The target is a DUF6378 domain-containing protein from Barbavirus, and the sequence shown may represent a single domain of it.

Target sequence: MEDCMYSQLQQKQLEQEISKLTSTMLLDQVKSIQLERAAEYEQEGGERSFAKIATIFNTLRNTELQPSDIALILSILKDVRFYSQEGLHNDSVIDKISYASLWGELVMEEKI

The site is mostly helical. It includes a nonpolar surface formed by target Ile53, Ile56, Phe57, Leu60, Ile70, Ile73 and Leu74, bordered by charged residues, and a short strand from Gly46 to Arg48. The binder is a 93-residue minibinder.

Starting design: GKTLRELSDKELANLIGKLEVMESAGAVEYVKAGSDEDEFKKDLLEIEAIVNSKDYKDLTQDDLNTMRDIFKKHGLPNMSNDQLRLFAKAMSQ

Predicted structure:
Amino acid sequence: MEDCMYSQLQQKQLEQEISKLTSTMLLDQVKSIQLERAAEYEQEGGERSFAKIATIFNTLRNTELQPSDIALILSILKDVRFYSQEGLHNDSVIDKISYASLWGELVMEEKI
Amino acid sequence: GKTLRELSDKELANLIGKLEVMESAGAVEYVKAGSDEDEFKKDLLEIEAIVNSKDYKDLTQDDLNTMRDIFKKHGLPNMSNDQLRLFAKAMSQ
Repeated sequence: MEDCMYSQLQQKQLEQEISKLTSTMLLDQVKSIQLERAAEYEQEGGERSFAKIATIFNTLRNTELQPSDIALILSILKDVRFYSQEGLHNDSVIDKISYASLWGELVMEEKI
Repeated sequence: GKTLRELSDKELANLIGKLEVMESAGAVEYVKAGSDEDEFKKDLLEIEAIVNSKDYKDLTQDDLNTMRDIFKKHGLPNMSNDQLRLFAKAMSQ
């Protein structure tokens, strides 16, 4: 009886913690993840994927996609993934916000 | 060339399918630095020739290895045989 009550209480506490995520907390998590990835990128000599992916499609399908178009579509794929699965979708939410911010960065660069 | 807004629904679905394969293989925000862009485009035409040479189900191991080597040369993630066949399927549609 009491072990069952404690387990239910622990589950309820976890659900309350998830429900308390605010938009600014999500932005902080996205920022932290992007900074970590950027540090790895500089350490390994990597490059942003979006232009390379756009080049693949533009070469193979004779399109004129911009890097921002790739980020836009990837953000939408995370929406689809979120609604296609039951259970935990935190990674899809974080990835969606990350791609949306990268889309914004790319669009601003492309307009200049 | 067609911009994103000029794609038909079929062309957009095809693009989404290719992106889904690449994202699942790890081509998300960063990839390793690749070689010259002109060399990349030239090597991509070799991949197109392979994909157009036969049905995706009939691609030989040599075909798949050539595709994998080209992607790896240009900093893209290592793809499994199944992922390469799915990429080829998406390209043929």

All structures and effects described here are computed, and none has been confirmed by experiment. Each step is made on, and compared with, the working design, meaning the best design up to that point. Changes always refer to binder positions.

## Step 1: L76F

The L76F variant's engagement with the target likely intensifies. In a binder loop, Leu76 rests against target Lys52, whereas phenylalanine also reaches Ile56. Elsewhere, binder Glu20 meets target Leu77, and binder Met91 meets target Phe57 and Arg61. The larger ring plausibly covers nonpolar surface that leucine leaves open. L76F enters the working design.

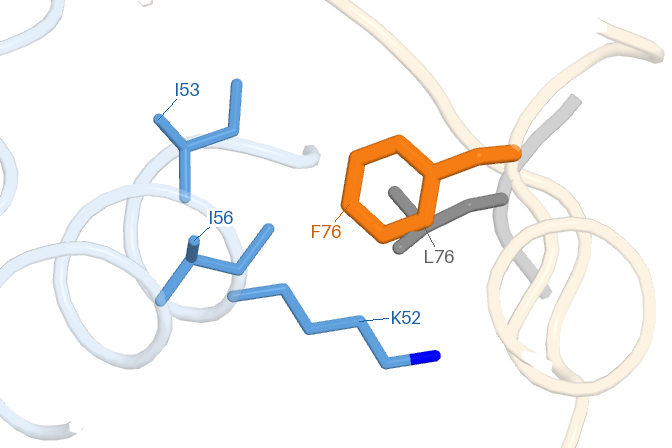
L76F beside target Lys52, Ile53 and Ile56, with the old side chain gray, the new one orange and target residues blue. In every panel, a dashed line is a polar contact in that particular model; some don't hold up in repeat predictions, and the text doesn't count them.

## Step 2: S35A

According to the structural model, S35A leaves binding essentially unaffected. Binder Ser35, in a loop, only grazes target Lys52, and alanine makes no lasting contact. The hydroxyl appears to contribute little, and the change is not kept.

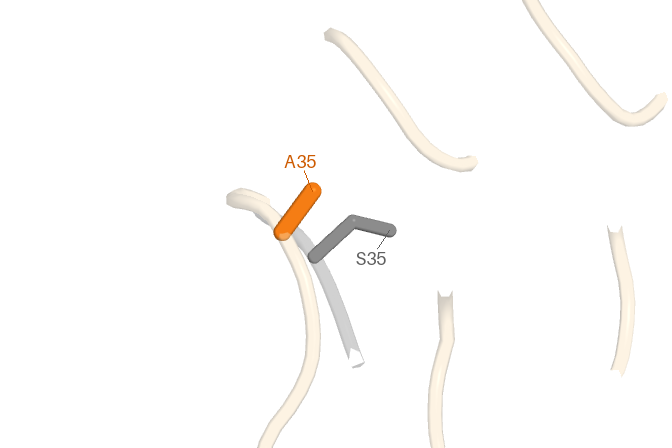
S35A, with no target residue near enough to be drawn.

## Step 3: E29S

E29S probably leaves the binder holding the target about as tightly. In a binder loop, Glu29 forms a salt bridge with target Arg37 and lies against Leu102. Serine gives up both but retains the backbone hydrogen bonds to target Ser49, while several contacts shift elsewhere. The glutamate side chain thus seems dispensable, though the working design stays as it is.

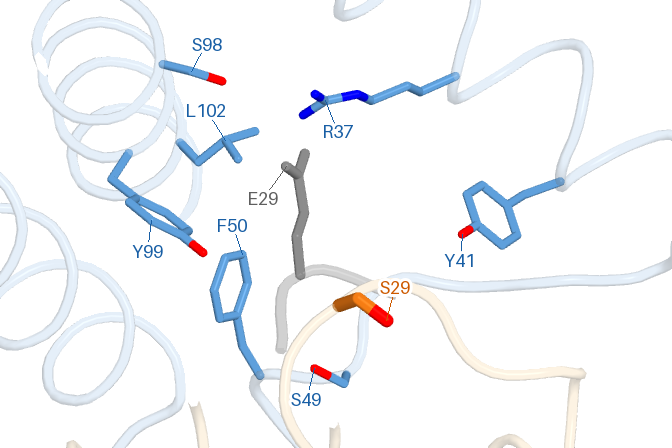
E29S near target Arg37, Ser49 and Leu102.

## Step 4: Y30R/F76Q

Carrying Y30R/F76Q, the binder is probably far weaker than the working design. On the binder's strand, Tyr30 lies against target Arg37, Ala38, Tyr41, Glu47 and Arg48. Arginine retains only Tyr41 and Arg48, and brings a positive charge close to the latter. Binder Gln76 merely brushes target Lys52 and Ile56, where phenylalanine sits firmly. Charge repulsion and lost ring packing are both plausible causes, but their shares cannot be separated. The pair is discarded.

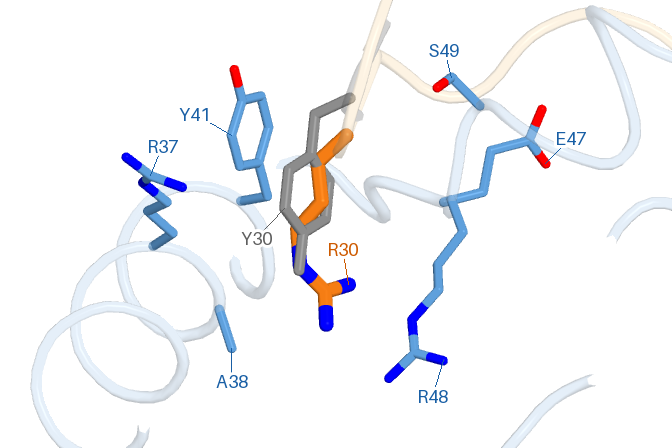
Y30R among target Arg37, Ala38, Tyr41, Glu47 and Arg48.

## Step 5: M91L

The predicted effect of M91L on binding is neutral. In the binder's fourth helix, Met91 contacts target Phe57, Leu60 and Arg61. The shorter leucine loses Phe57 but keeps the others, including a backbone hydrogen bond to Arg61. A new salt bridge from binder Glu48 to target Arg61 may help offset the loss. Methionine stays.

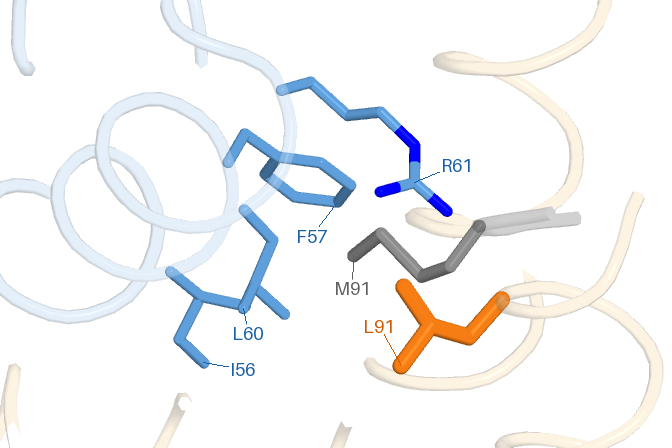
M91L beside target Ile56, Phe57, Leu60 and Arg61.

## Step 6: M22T

The M22T variant's engagement with the target likely remains steady. Met22, in the binder's first helix, leans on target Ile53 and Ile56, while threonine only skims Phe57. The contacts do not explain why this lost packing costs so little. The change is not adopted.

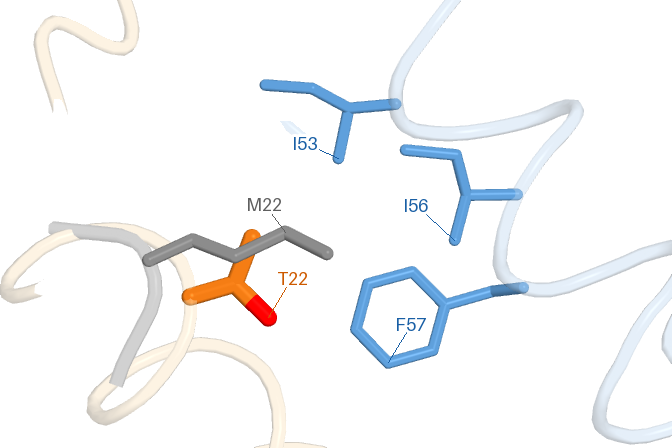
M22T facing target Ile53, Ile56 and Phe57.

## Step 7: Y30F

In the model, Y30F makes no appreciable difference to binding. Phenylalanine preserves the packing of this strand position against target Arg37, Ala38, Tyr41, Glu47 and Arg48, and binder Glu29 gains a salt bridge to target Arg48. This suggests that the ring supplies the useful contact and the hydroxyl is optional. The working design keeps tyrosine.

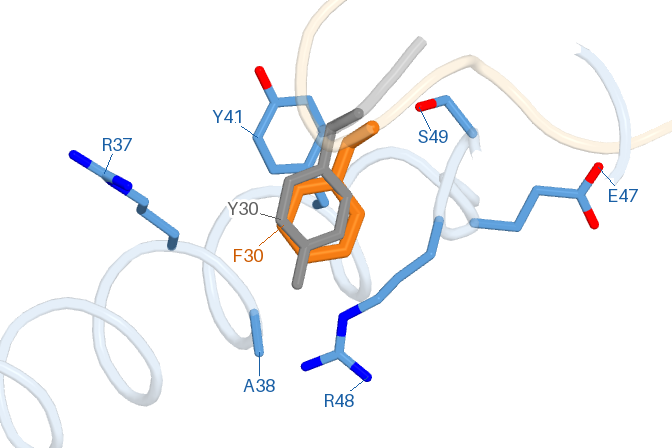
Y30F surrounded by target Arg37, Ala38, Tyr41, Glu47 and Arg48.

## Step 8: F71Y

F71Y probably leaves the binder attached less tightly. In the binder's third helix, both Phe71 and its replacement make only glancing contact with target Ile56. Elsewhere, binder Leu19 loses target Leu74, while polar contacts form with target Arg48 and Arg81. The direct contacts offer no explanation, although an added hydroxyl could disturb the binder's own packing. The change is dropped.

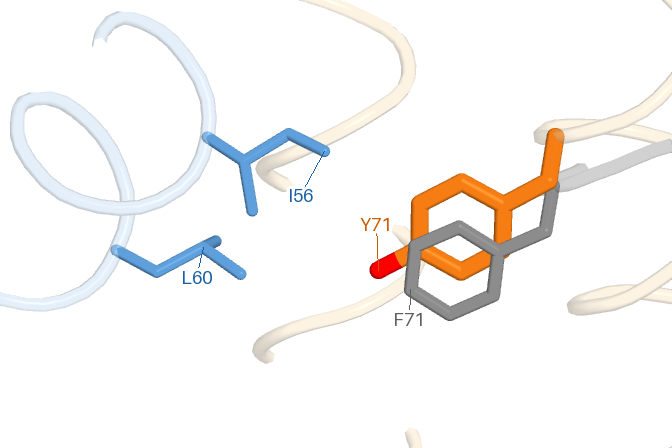
F71Y near target Ile56 and Leu60.

## Step 9: L19Y

With L19Y, the binder is probably about as strong as the working design. From the binder's first helix, Leu19 nestles among target Phe57, Ile70, Ile73, Leu74 and Leu77. Tyrosine gives up Leu74 and Leu77 but picks up Ile53. This nonpolar patch apparently accommodates a ring without rewarding it, so leucine remains.

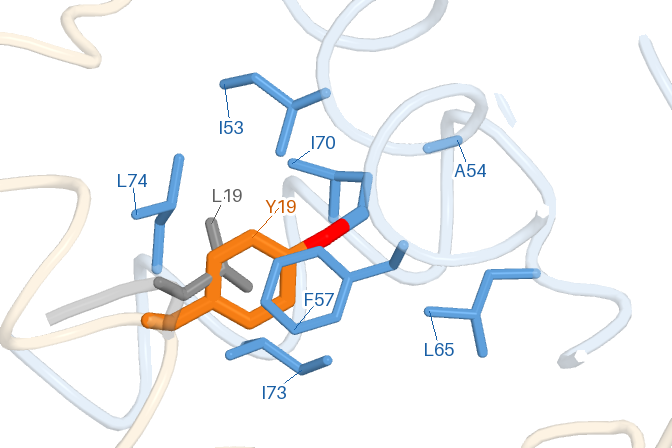
L19Y among target Ile53, Phe57, Ile70, Ile73 and Leu74.

## Step 10: T3V

The computed effect of T3V on binding is neutral. Thr3, in the binder's N-terminal loop, grazes target Glu64, and valine adds only a faint touch on Leu65. Contacts shift elsewhere, but the position seems too peripheral for replacing a hydroxyl with a methyl to matter. The change is set aside.

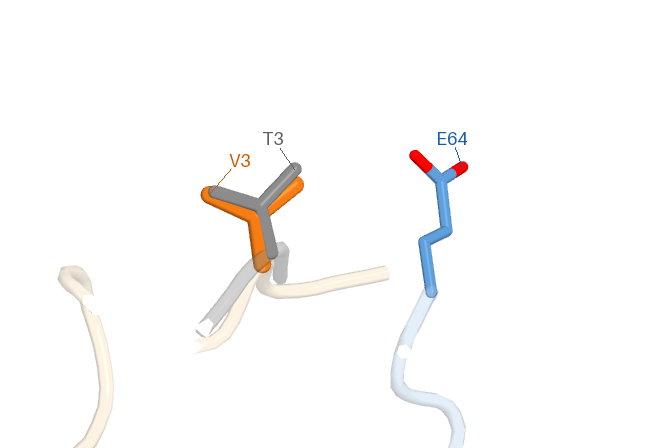
T3V next to target Glu64.

## Step 11: E20K/I47M

The E20K/I47M variant's hold on the target likely stays much the same. In the binder's first helix, Glu20 rests on target Leu77, which lysine scarcely reaches. In its second helix, Ile47 brushes target Leu60, and methionine has no consistent contact. Neither original contact appears essential, although opposing effects could be hidden within the pair. Neither change is kept.

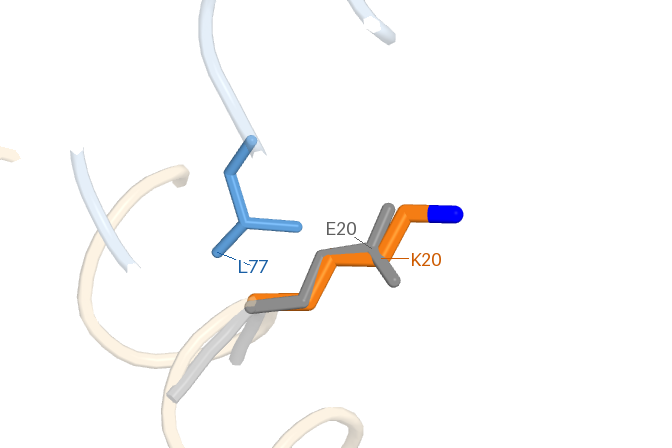
E20K beside target Leu77.

## Step 12: A33L/L45V

According to the model, A33L/L45V leaves binding about where it is. Ala33, in a binder loop, has a backbone hydrogen bond to target Gly45 and touches Glu47. Leucine loses the bond but spreads across target Gly45, Gly46 and Glu47, possibly an even trade. In the binder's second helix, Val45 gives up leucine's marginal contact with target Thr59. The working design is unchanged.

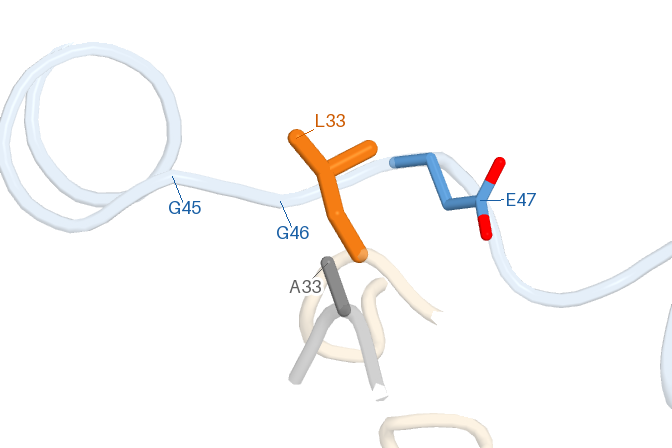
A33L alongside target Gly45, Gly46 and Glu47.

## Step 13: E29G/A33K

E29G/A33K probably leaves the binder gripping the target more tightly. These loop positions flank the binder's strand. Binder Gly29 loses the salt bridge to target Arg37 and the contact with Leu102, yet keeps the backbone hydrogen bonds to Ser49. Binder Lys33 lies along target Gly45, Gly46 and Glu47 and, unlike leucine in step 12, preserves the backbone bond to Gly45. Binder Glu20 also gains a salt bridge to target Arg81, and binder Tyr30 a hydrogen bond to target Arg48.

Glycine's flexibility may ease strand pairing, and lysine may add coverage without disturbing it, but neither change is tested alone. Both are carried forward.

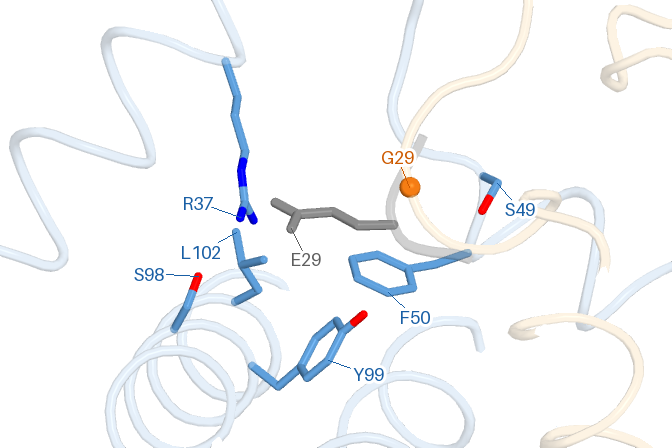
E29G near target Arg37, Ser49, Phe50 and Leu102.

## Step 14: L19K

Carrying L19K, the binder is expected to be far weaker than the working design. Binder Leu19 sits against target Phe57, Ile70, Ile73 and Leu74, whereas the lysine variant cannot be placed reliably on the target. Since tyrosine is tolerated here, the likely problem is the cost of burying a charge among nonpolar side chains. The change is rejected.

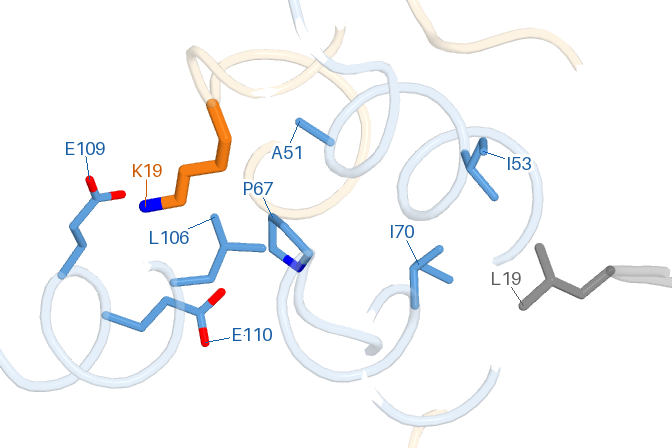
L19K, with the variant laid onto the earlier design's pose and target residues including Ile53, Pro67 and Ile70 drawn.

## Step 15: E23D

The modelled effect of E23D on binding is neutral. In the binder's first helix, Glu23 forms salt bridges with target Lys78 and Arg81. The shorter aspartate hardly reaches Arg81, and binder Glu20 loses its bridge to that residue too. Such pairs may yield little net benefit because water competes for the charges. Glutamate is retained.

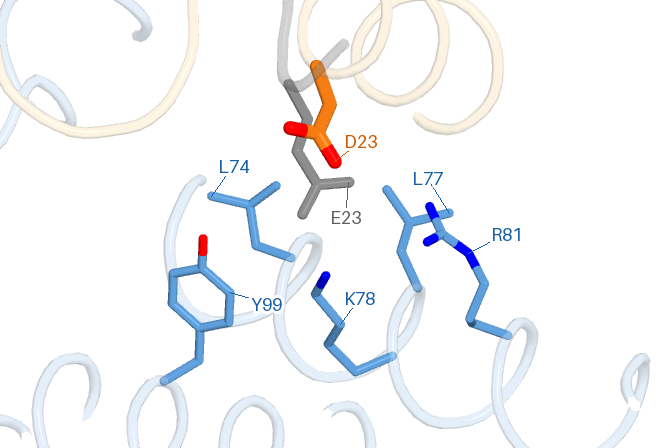
E23D near target Leu74, Lys78, Arg81 and Tyr99.

## Step 16: K18Y

The K18Y variant's engagement with the target likely intensifies greatly. Lys18, in the binder's first helix, contacts target Phe57 and Arg61, placing like charges close together. Tyrosine removes that pairing, settles against target Ile53, Ile56 and Phe57, and hydrogen bonds to the backbone of Ile53. Among other shifts, binder Val28 gains contact with target Phe50. Relief of repulsion, broader nonpolar burial and a satisfied hydroxyl may all contribute. K18Y joins the working design.

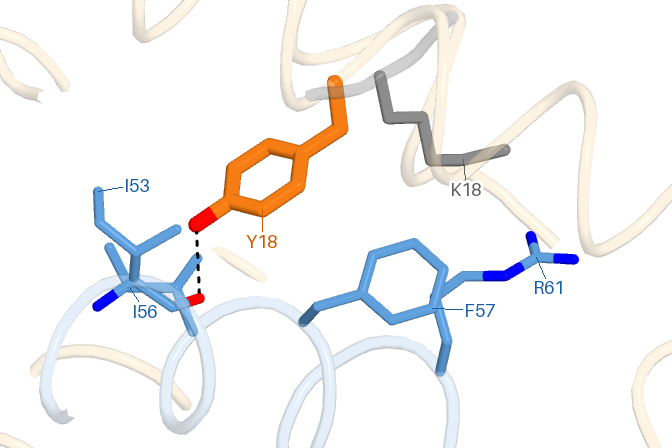
K18Y beside target Ile53, Ile56, Phe57 and Arg61.

## Step 17: L4M

The model indicates that L4M leaves binding largely unaffected. In the binder's N-terminal loop, leucine and methionine both rest on target Leu65, Asp69 and Ile73. Either nonpolar side chain seems adequate for this surface, and the change is not carried forward.

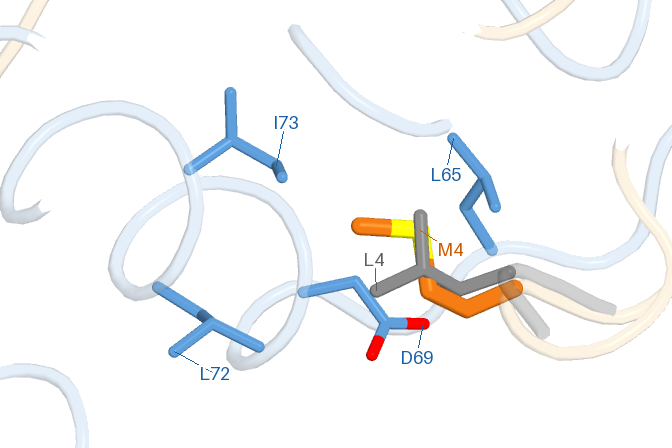
L4M against target Leu65, Asp69, Leu72 and Ile73.

## The final design

The best design overall is the one reached in step 16. It carries K18Y/E29G/A33K/L76F, has a confidently modelled interface, and is predicted to bind far better than the starting design.

Final sequence: GKTLRELSDKELANLIGYLEVMESAGAVGYVKKGSDEDEFKKDLLEIEAIVNSKDYKDLTQDDLNTMRDIFKKHGFPNMSNDQLRLFAKAMSQ

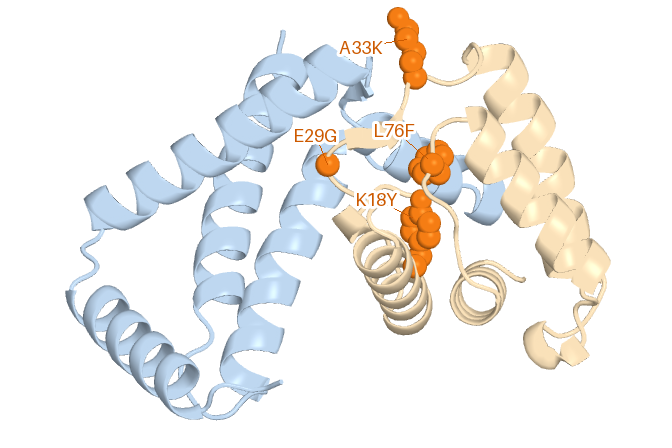
The whole final complex, with the target pale blue, the binder pale orange and the side chains that differ from the start shown as orange spheres.

## What this target wants from a binder

The predictions favor broad nonpolar coverage of the target's helices, with aromatic rings near its Ile56. Binder Tyr18 covers target Ile53, Ile56 and Phe57 while bonding to the backbone, and binder Phe76 spans target Lys52 and Ile56. Binder position 19 suits an uncharged, largely hydrophobic side chain, leucine or tyrosine, facing target Ile70 and Ile73. Binder Leu15, Phe40, Leu44 and Phe87 extend this surface, although no step tests them.

Along the target's strand, the predictions favor backbone pairing of binder positions 29 and 31 with target Ser49 and Glu47, a tyrosine or phenylalanine at binder position 30, and binder Gly29 together with Lys33. Salt bridges from binder positions 23 and 29 appear dispensable, and the changes tried at peripheral positions bring no predicted gain.

The predictions argue against lysine at binder position 19, in the nonpolar patch, or at position 18, beside target Arg61. They also disfavor replacing the binder's rings at 30 and 76 together with arginine and glutamine, and adding a hydroxyl to binder Phe71.